Researcher: The surface this binder covers is a helix, with a neighbouring strand and loops, on the large terminase protein from Enterobacterales. The binder is a 76-residue miniprotein.

The target sequence is: MALCDVGNGRDKSIINLCKISGARGDTRRLVNYNIIEMDGACDPVEFGEFIHLTCDPVLYPNISLVVDSDEVGSDTTSILERSGREVQRIRWGKPMFSHYDRSRYLNQRAYANVAAQRAIRSGRMRPDNSSKSAEQAAKIPVRIDENGRWVIMKKALMRAKLNIRSPDRWDTYCFGMLCDFVPAAEPAKVRAELTLNAMSG

The starting binder is: GLEGMMRFSKRATRAGYRELAAAKAVYLRSGSQADRDEAARVKAELVNMIVANPSQIRRLQIEESRRTGRPVPRRR

In silico complex, binder last:
């Protein structure tokens, strides 16, 4: 699986190459094999082309592509789809899928961050060897609101109020906890068509 | 890291694209694991060169087009 975060201008764009197993929730496991960072891929179209190269469909016919598709990432996703790739779009400002999860998490970003932290603590996630991911994870300002829901501070407020840089590498692990994946003969093709939003409807 | 795998220049990156296409064609013909592994090695080298020069992808495509007279691959 390739978990991709699209940089904005001079920010790094990230490809997190990993193996994911288990359904979303307490059985989800993630093992990172590589992190590829791309500086100066200022154009989301160029980053989409780079993902297509990195995850070559002849060499990796069963690789699933998961892309942060908010704002600049939508152009990356569109280029990949025009290249014939099936892409699972992440738009994690949206609410969680079930009523139970909506009562516990403000949005998908809150769910994904909490799930990733739980997976680290329980040994279900084996991140890359760099300290960058752990350092980013440790700085995430997590709280419970007055309605009992988990909330993650918006990235703009993290930077403006806490001087915390975007957790770009950590976000890709969070996408891995959020994304839909069912291990079967061709699970990625079927699940990419059923996007996380479509499956809840 | 990737720094030990870095090759030269835009010329090396263009050669890498051509080498990858050739290695993939060999693999598609044979279906062998050895040919797949070679194509994967060539792809990894090309990815590493691009990472070292990340602002060069589009520029290299434009320059290759100018030198060869072939159109830029990613026109809209």
């Amino acid at each position: 699986m390739a978990l991709c975060d699209v940089g904005n201008g001079r920010d790094k764009s990230i490809i997190n190459l990993c193996k994911i197993s288990g359904a979303r929730g307490d059985t989800r496991r993630l093992v990172n094999y590589n992190i590829i960072e791309m500086d100066g891929a200022c154009d989301p179209v160029e980053f989409g082309e780079f993902i297509h190269l990195t995850c070559d469909p002849v060499l990796y016919p069963n690789i699933s592509l998961v892309v942060d598709s908010d704002e600049v990432g939508s152009d990356t996703t569109s280029i990949l789809e025009r290249s014939g790739r099936e892409v699972q779009r992440i738009r994690w400002g949206k609410p969680m899928f079930s009523h139970y999860d909506r009562s516990r998490y403000l949005n998908q970003r809150a769910y994904a961050n909490v799930a990733a932290q739980r997976a680290i603590r329980s040994g279900r996630m084996r991140p890359d060897n760099s300290s960058k991911s752990a350092e980013q994870a440790a700085k995430i300002p997590v709280r419970i609101d007055e309605n009992g829901r988990w909330v993650i501070m918006k990235k703009a407020l993290m930077r403006a109020k806490l001087n915390i840089r975007s957790p770009d590498r950590w976000d890709t692990y969070c996408f891995g906890m959020l994304c839909d994946f069912v291990p079967a003969a061709e699970p990625a093709k079927v699940r990419a068509e059923l996007t996380l939003n479509a499956m809840s409807g | 890291g990737l720094e030990g795998m870095m090759r030269f220049s835009k010329r090396a990156t263009r050669a890498g694209y051509r080498e990858l296409a050739a290695a993939k064609a060999v693999y598609l013909r044979s279906g062998s694991q050895a040919d797949r592994d070679e194509a994967a090695r060539v792809k990894a080298e090309l990815v590493n060169m691009i990472v070292a020069n990340p602002s060069q992808i589009r520029r290299l495509q434009i320059e290759e087009s100018r030198r060869t007279g072939r159109p830029v691959p990613r026109r809209r």

Modeller: Every structure and binding effect here is predicted from computed interfaces, not measured. At the start, two binder helices cover the target's F50, L53, V58 and L59. Each round mutates the best design so far and is compared with it.

Researcher: Tell me whether A39→W + V51→L affects how the binder binds the target.

Modeller: It seems to: predicted binding weakens greatly. In the binder's second helix, A39 rested on the target's L59, and V51 on its F50. The variant has no reliable placement. Larger side chains may crowd these spots, but neither mutation can be blamed alone. Both are dropped.

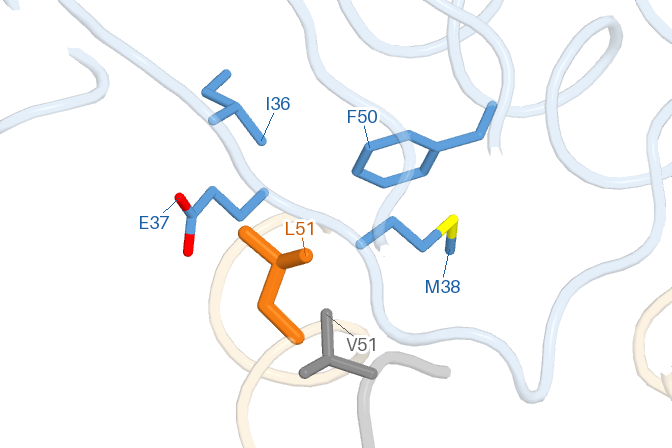
V51→L, with the old side chain gray, the new one orange, and target residues including M38 and F50 blue. Each close-up shows one of several predicted models, with close polar atoms joined by dashes; some don't hold up in repeat predictions, and the text doesn't count them.

Researcher: I was wondering whether V51→R + R76→H makes this a weaker binder.

Modeller: Yes, far weaker in the prediction, with no dependable bound arrangement. The binder's loop residue R76 had no stable contact, while V51 touched the target's F50. A charge may suit that nonpolar spot poorly, though the pair doesn't isolate it. The starting design stays.

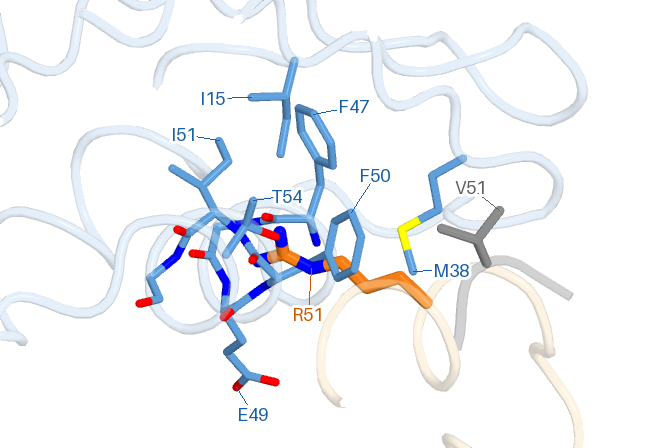
V51→R near target M38, F50 and T54.

Researcher: If L28→F + R76→E were made, would binding suffer?

Modeller: Yes, it is expected to suffer badly, so neither is kept. L28, in the binder's first helix, lay against the target's V58. The pair adds a ring there and reverses a loop charge, leaving the binder's position too uncertain to read new contacts.

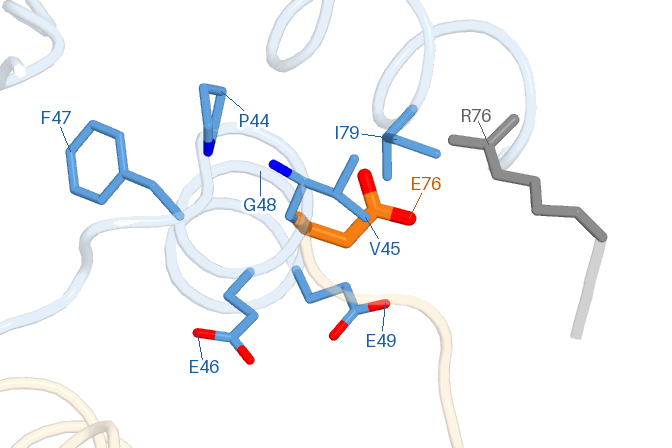
R76→E near target P44, E46 and E49.

Researcher: Does the K24→L + R76→M variant lose affinity?

Modeller: Yes, predicted affinity falls, and the pair is dropped. K24, in the binder's first helix, touched the target's V58 and formed a salt bridge with its D56. Leucine instead meets target F50 and L53 as the binder shifts, while binder position 76 stays unengaged. Losing the charge pair is a plausible cause.

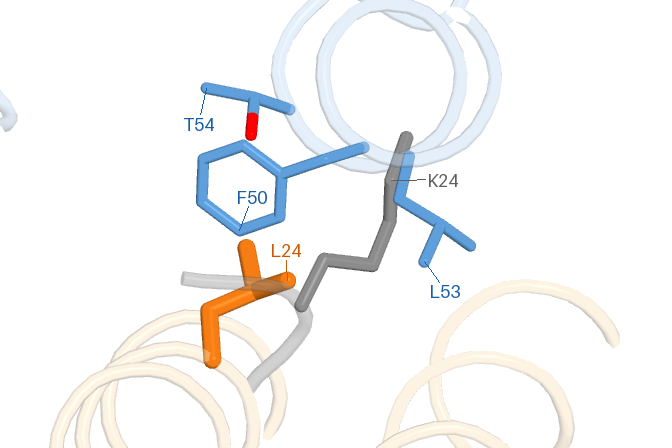
K24→L with target F50, L53 and T54.

Researcher: Does L28→F alone impair binding?

Modeller: Yes, modelled binding is severely impaired, with no convincing placement, so leucine stays. This mutation is thus harmful even without R76→E. A rigid ring may not fit where leucine met the target's V58.

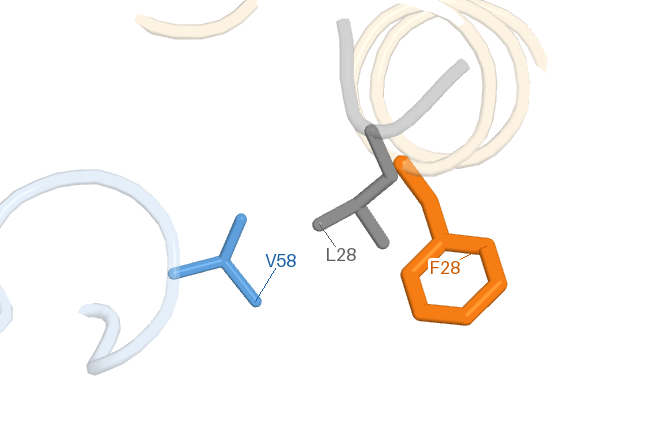
L28→F beside target V58.

Researcher: Tell me whether R58→M affects binding.

Modeller: It doesn't appear to: predicted binding is about the same. R58, in the binder's second helix, had no lasting contact. Methionine reaches the target's A41 and C42 as the binder shifts, but this brings no clear benefit, and arginine stays.

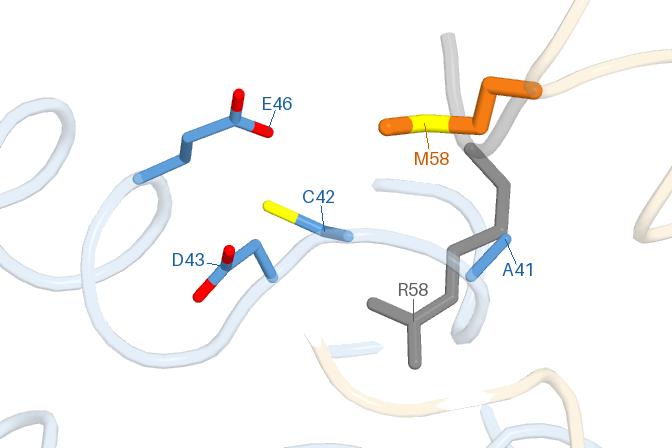
R58→M near target A41 and C42.

Researcher: Might L28→W make this a weaker binder?

Modeller: Yes, much weaker by prediction, and it cannot be placed reliably. Both aromatic replacements fare badly, which suggests limited room beside the target's V58. The binder keeps L28.

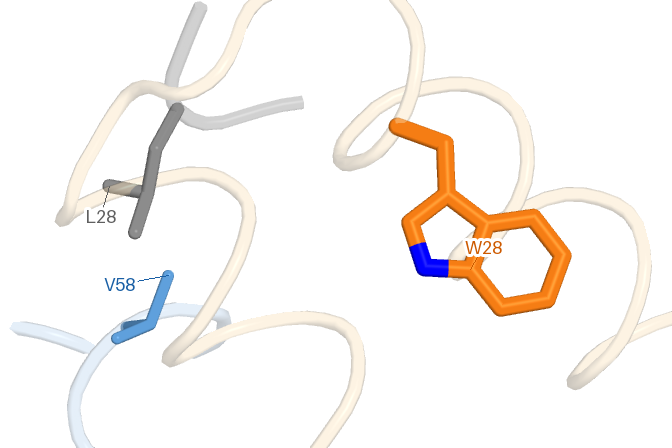
L28→W beside target V58.

Researcher: If L20→W + R74→N were made, would binding suffer?

Modeller: Yes, computed binding would suffer greatly, so both are discarded. The binder's L20, in the first helix, only grazed the target's L53, and its loop residue R74 had no regular partner. Tryptophan may be too bulky, but there is no trustworthy complex to explain the loss.

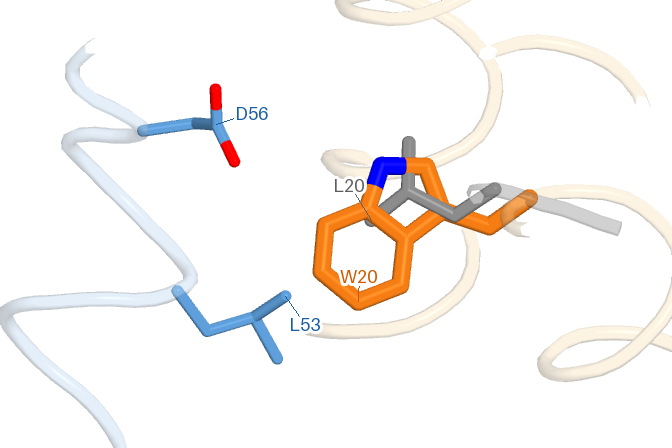
L20→W near target L53 and D56.

Researcher: Does the R36→H + P54→F variant lose affinity?

Modeller: No, it gains a great deal of predicted affinity and becomes the best design so far. Both positions lie in the binder's second helix. Histidine preserves arginine's contact with the target's L59, including a hydrogen bond to its backbone. Where proline touched target D39, phenylalanine spreads over M38, A41, C42 and E46. The binder shifts, bringing its I57 onto target A41 and its R58 onto target D39. Fuller packing may help, as may removing a proline, which lacks the backbone hydrogen that helices use for bonding. Neither mutation is isolated, though.

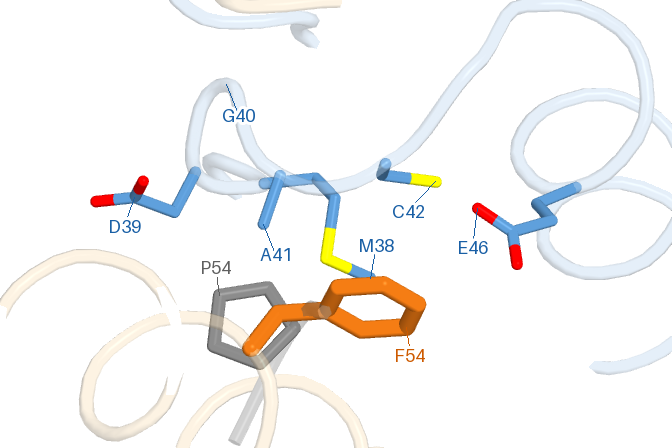
P54→F among target M38, A41, C42 and E46.

Researcher: Does H36→L + F54→D impair binding?

Modeller: No, modelled binding is left about intact, and the best design so far stands. Leucine still touches the target's L59 but loses the hydrogen bond, and binder A39 loses its contact there. Aspartate touches target M38 and A41 and hydrogen-bonds to the backbone from D39 through C42. Polar bonds may therefore substitute for the ring's packing.

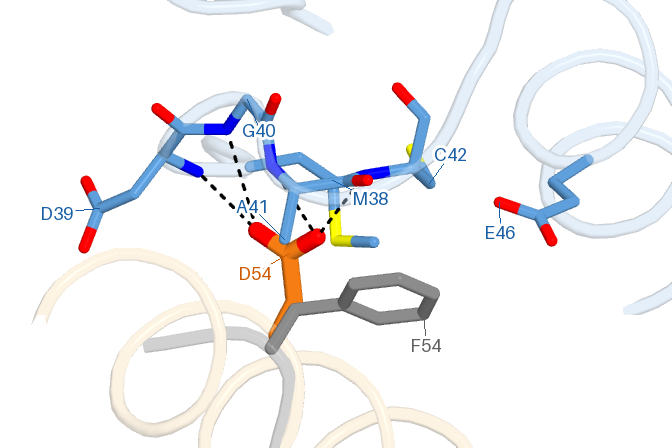
F54→D beside target M38, D39, G40, A41 and C42.

Researcher: Tell me whether R75→N affects binding.

Modeller: It seems to: predicted binding improves, and the mutation is carried forward. In the binder's loop, arginine lay against the target's G9 and G40. Asparagine hydrogen-bonds to the backbone of target G7, pairs backbone to backbone with N8, and nestles against N8, G9, D43 and P44. Binder R58 also gains contact with target G40. The shorter side chain may let the loops sit closer.

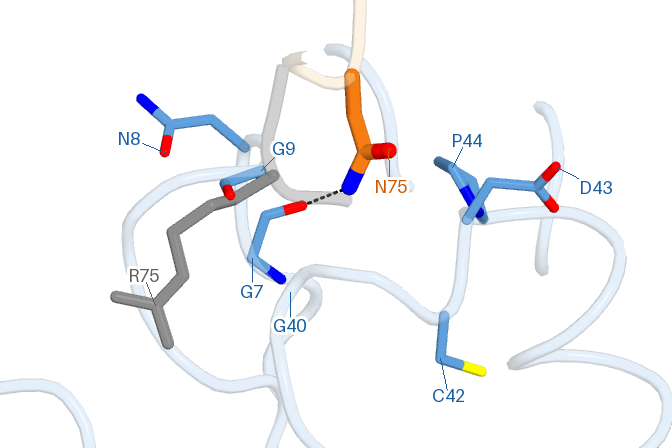
R75→N among target G7, N8, G9, D43 and P44.

Researcher: I was wondering whether H36→R + F54→P weakens this binder.

Modeller: Yes, it is predicted to be far weaker, so the reversal is dropped. Arginine keeps its hold on the target's L59 and adds E193, but proline only brushes target D39. The binder moves, and its R58 loses target G9, D39 and G40. That points toward binder position 54, although both changed together.

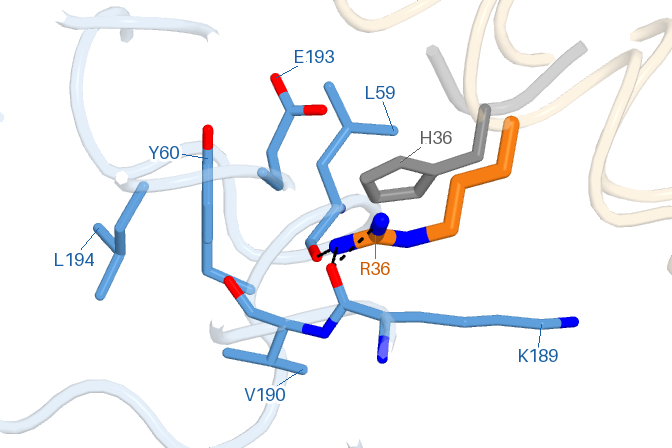
H36→R near target L59, Y60 and E193.

Researcher: If R74→Y were made, would binding suffer?

Modeller: Yes, it is expected to suffer, so arginine stays. The binder's loop residue R74 touched the target's R10, despite their like charges. Tyrosine lies on target G9 and A41 instead. Binder F54 trades target E46 for D39, binder R58 loses its bond to target G9, and binder N75 loses target D43. Those disturbances may outweigh any relief from repulsion.

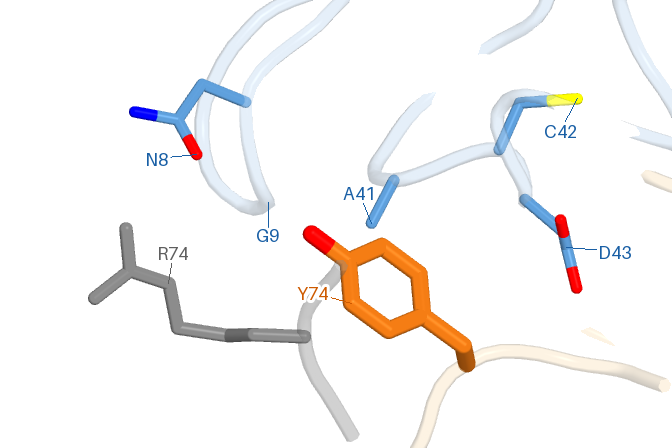
R74→Y near target G9 and A41.

Researcher: Does the Y27→I variant lose affinity?

Modeller: Yes, computed affinity drops sharply, and no credible complex emerges. Y27, in the binder's first helix, covered the target's V58 and L59. Shorter, branched isoleucine probably cannot span that nonpolar patch. Tyrosine is kept.

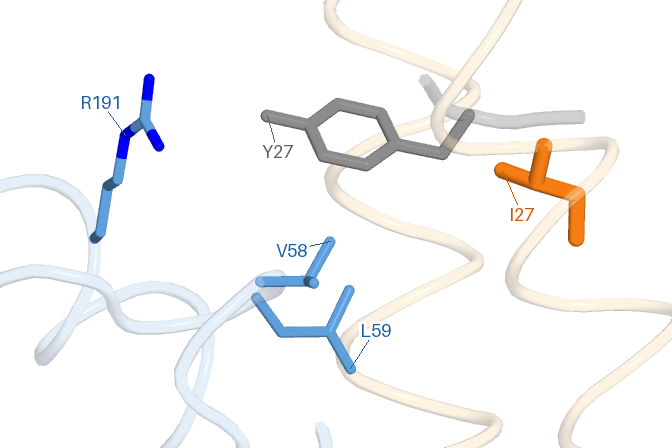
Y27→I beside target V58 and L59.

Researcher: Does F54→I impair binding?

Modeller: No, predicted binding is essentially intact, though with no gain phenylalanine stays. Isoleucine retains the target's M38, A41 and C42 and exchanges E46 for D39, which also hydrogen-bonds to binder S55. An aromatic ring seems unnecessary here.

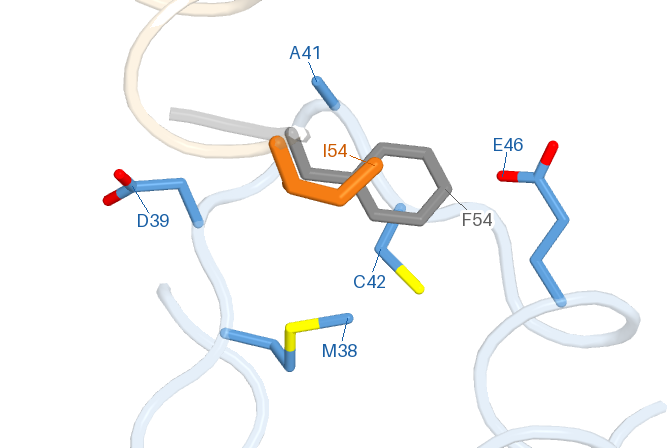
F54→I among target M38, D39, A41 and C42.

Researcher: Tell me whether Y17→S + N75→S affects binding.

Modeller: It doesn't appear to in the prediction, and the pair isn't adopted. The binder's first helix loses Y17's contact with target L53, while serine at binder position 75 gives up asparagine's hydrogen bonds and only skims target N8 and D43. The contacts don't explain why this costs so little.

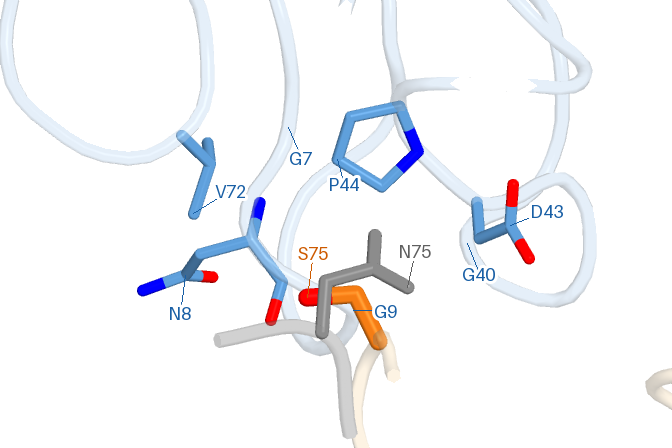
N75→S near target G7, N8 and D43.

Researcher: Might N75→T make this a weaker binder?

Modeller: Yes, weaker as modelled, so asparagine stays. Threonine replaces the bonds to the target's G7 and N8 with one to its C42 backbone. Binder F54 loses target E46, binder R58 loses packing against target D39, and binder R74's charge no longer sits near target R10. Since serine was tolerated alongside Y17→S, threonine's branching may be rearranging the loop.

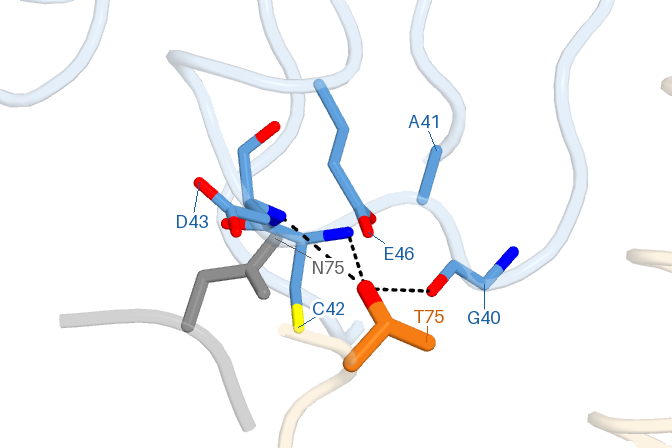
N75→T near target C42, D43 and E46.

Researcher: Which design comes out best overall?

Modeller: The one carrying R36→H + P54→F + R75→N. It is predicted to bind far better than the start, with a confidently modelled interface.

Its sequence is: GLEGMMRFSKRATRAGYRELAAAKAVYLRSGSQADHDEAARVKAELVNMIVANFSQIRRLQIEESRRTGRPVPRNR

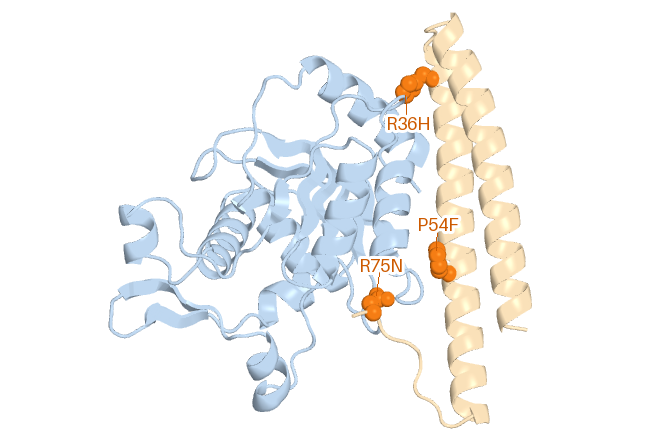
The whole final complex, with the target pale blue, the binder pale orange, and side chains that differ from the start as orange spheres.

Researcher: What does this target want from a binder?

Modeller: On the binder's first helix, the predictions favor a positive K24 opposite target D56, a broad Y27 over target V58 and L59, and a moderately sized L28. On the second, binder L46, V47, I50 and V51 form a nonpolar face over target F50 and L53, while binder K43 hydrogen-bonds to target T54 and Y60. Of that second-helix group, only V51 was varied.

At binder position 54, they favor a residue that engages the target from M38 to C42, through nonpolar packing or, apparently, hydrogen bonds to its backbone. Nearby, binder R58 forms a salt bridge with target D39 in the best design. In the binder's loop they favor keeping R74, with asparagine or perhaps serine at 75.

They disfavor aromatic rings at binder position 28, isoleucine at 27, tyrosine at 74 and threonine at 75. Less certainly, since these came in pairs, they argue against proline at 54, losing the charge at 24, and extra bulk at 20, 39 or 51.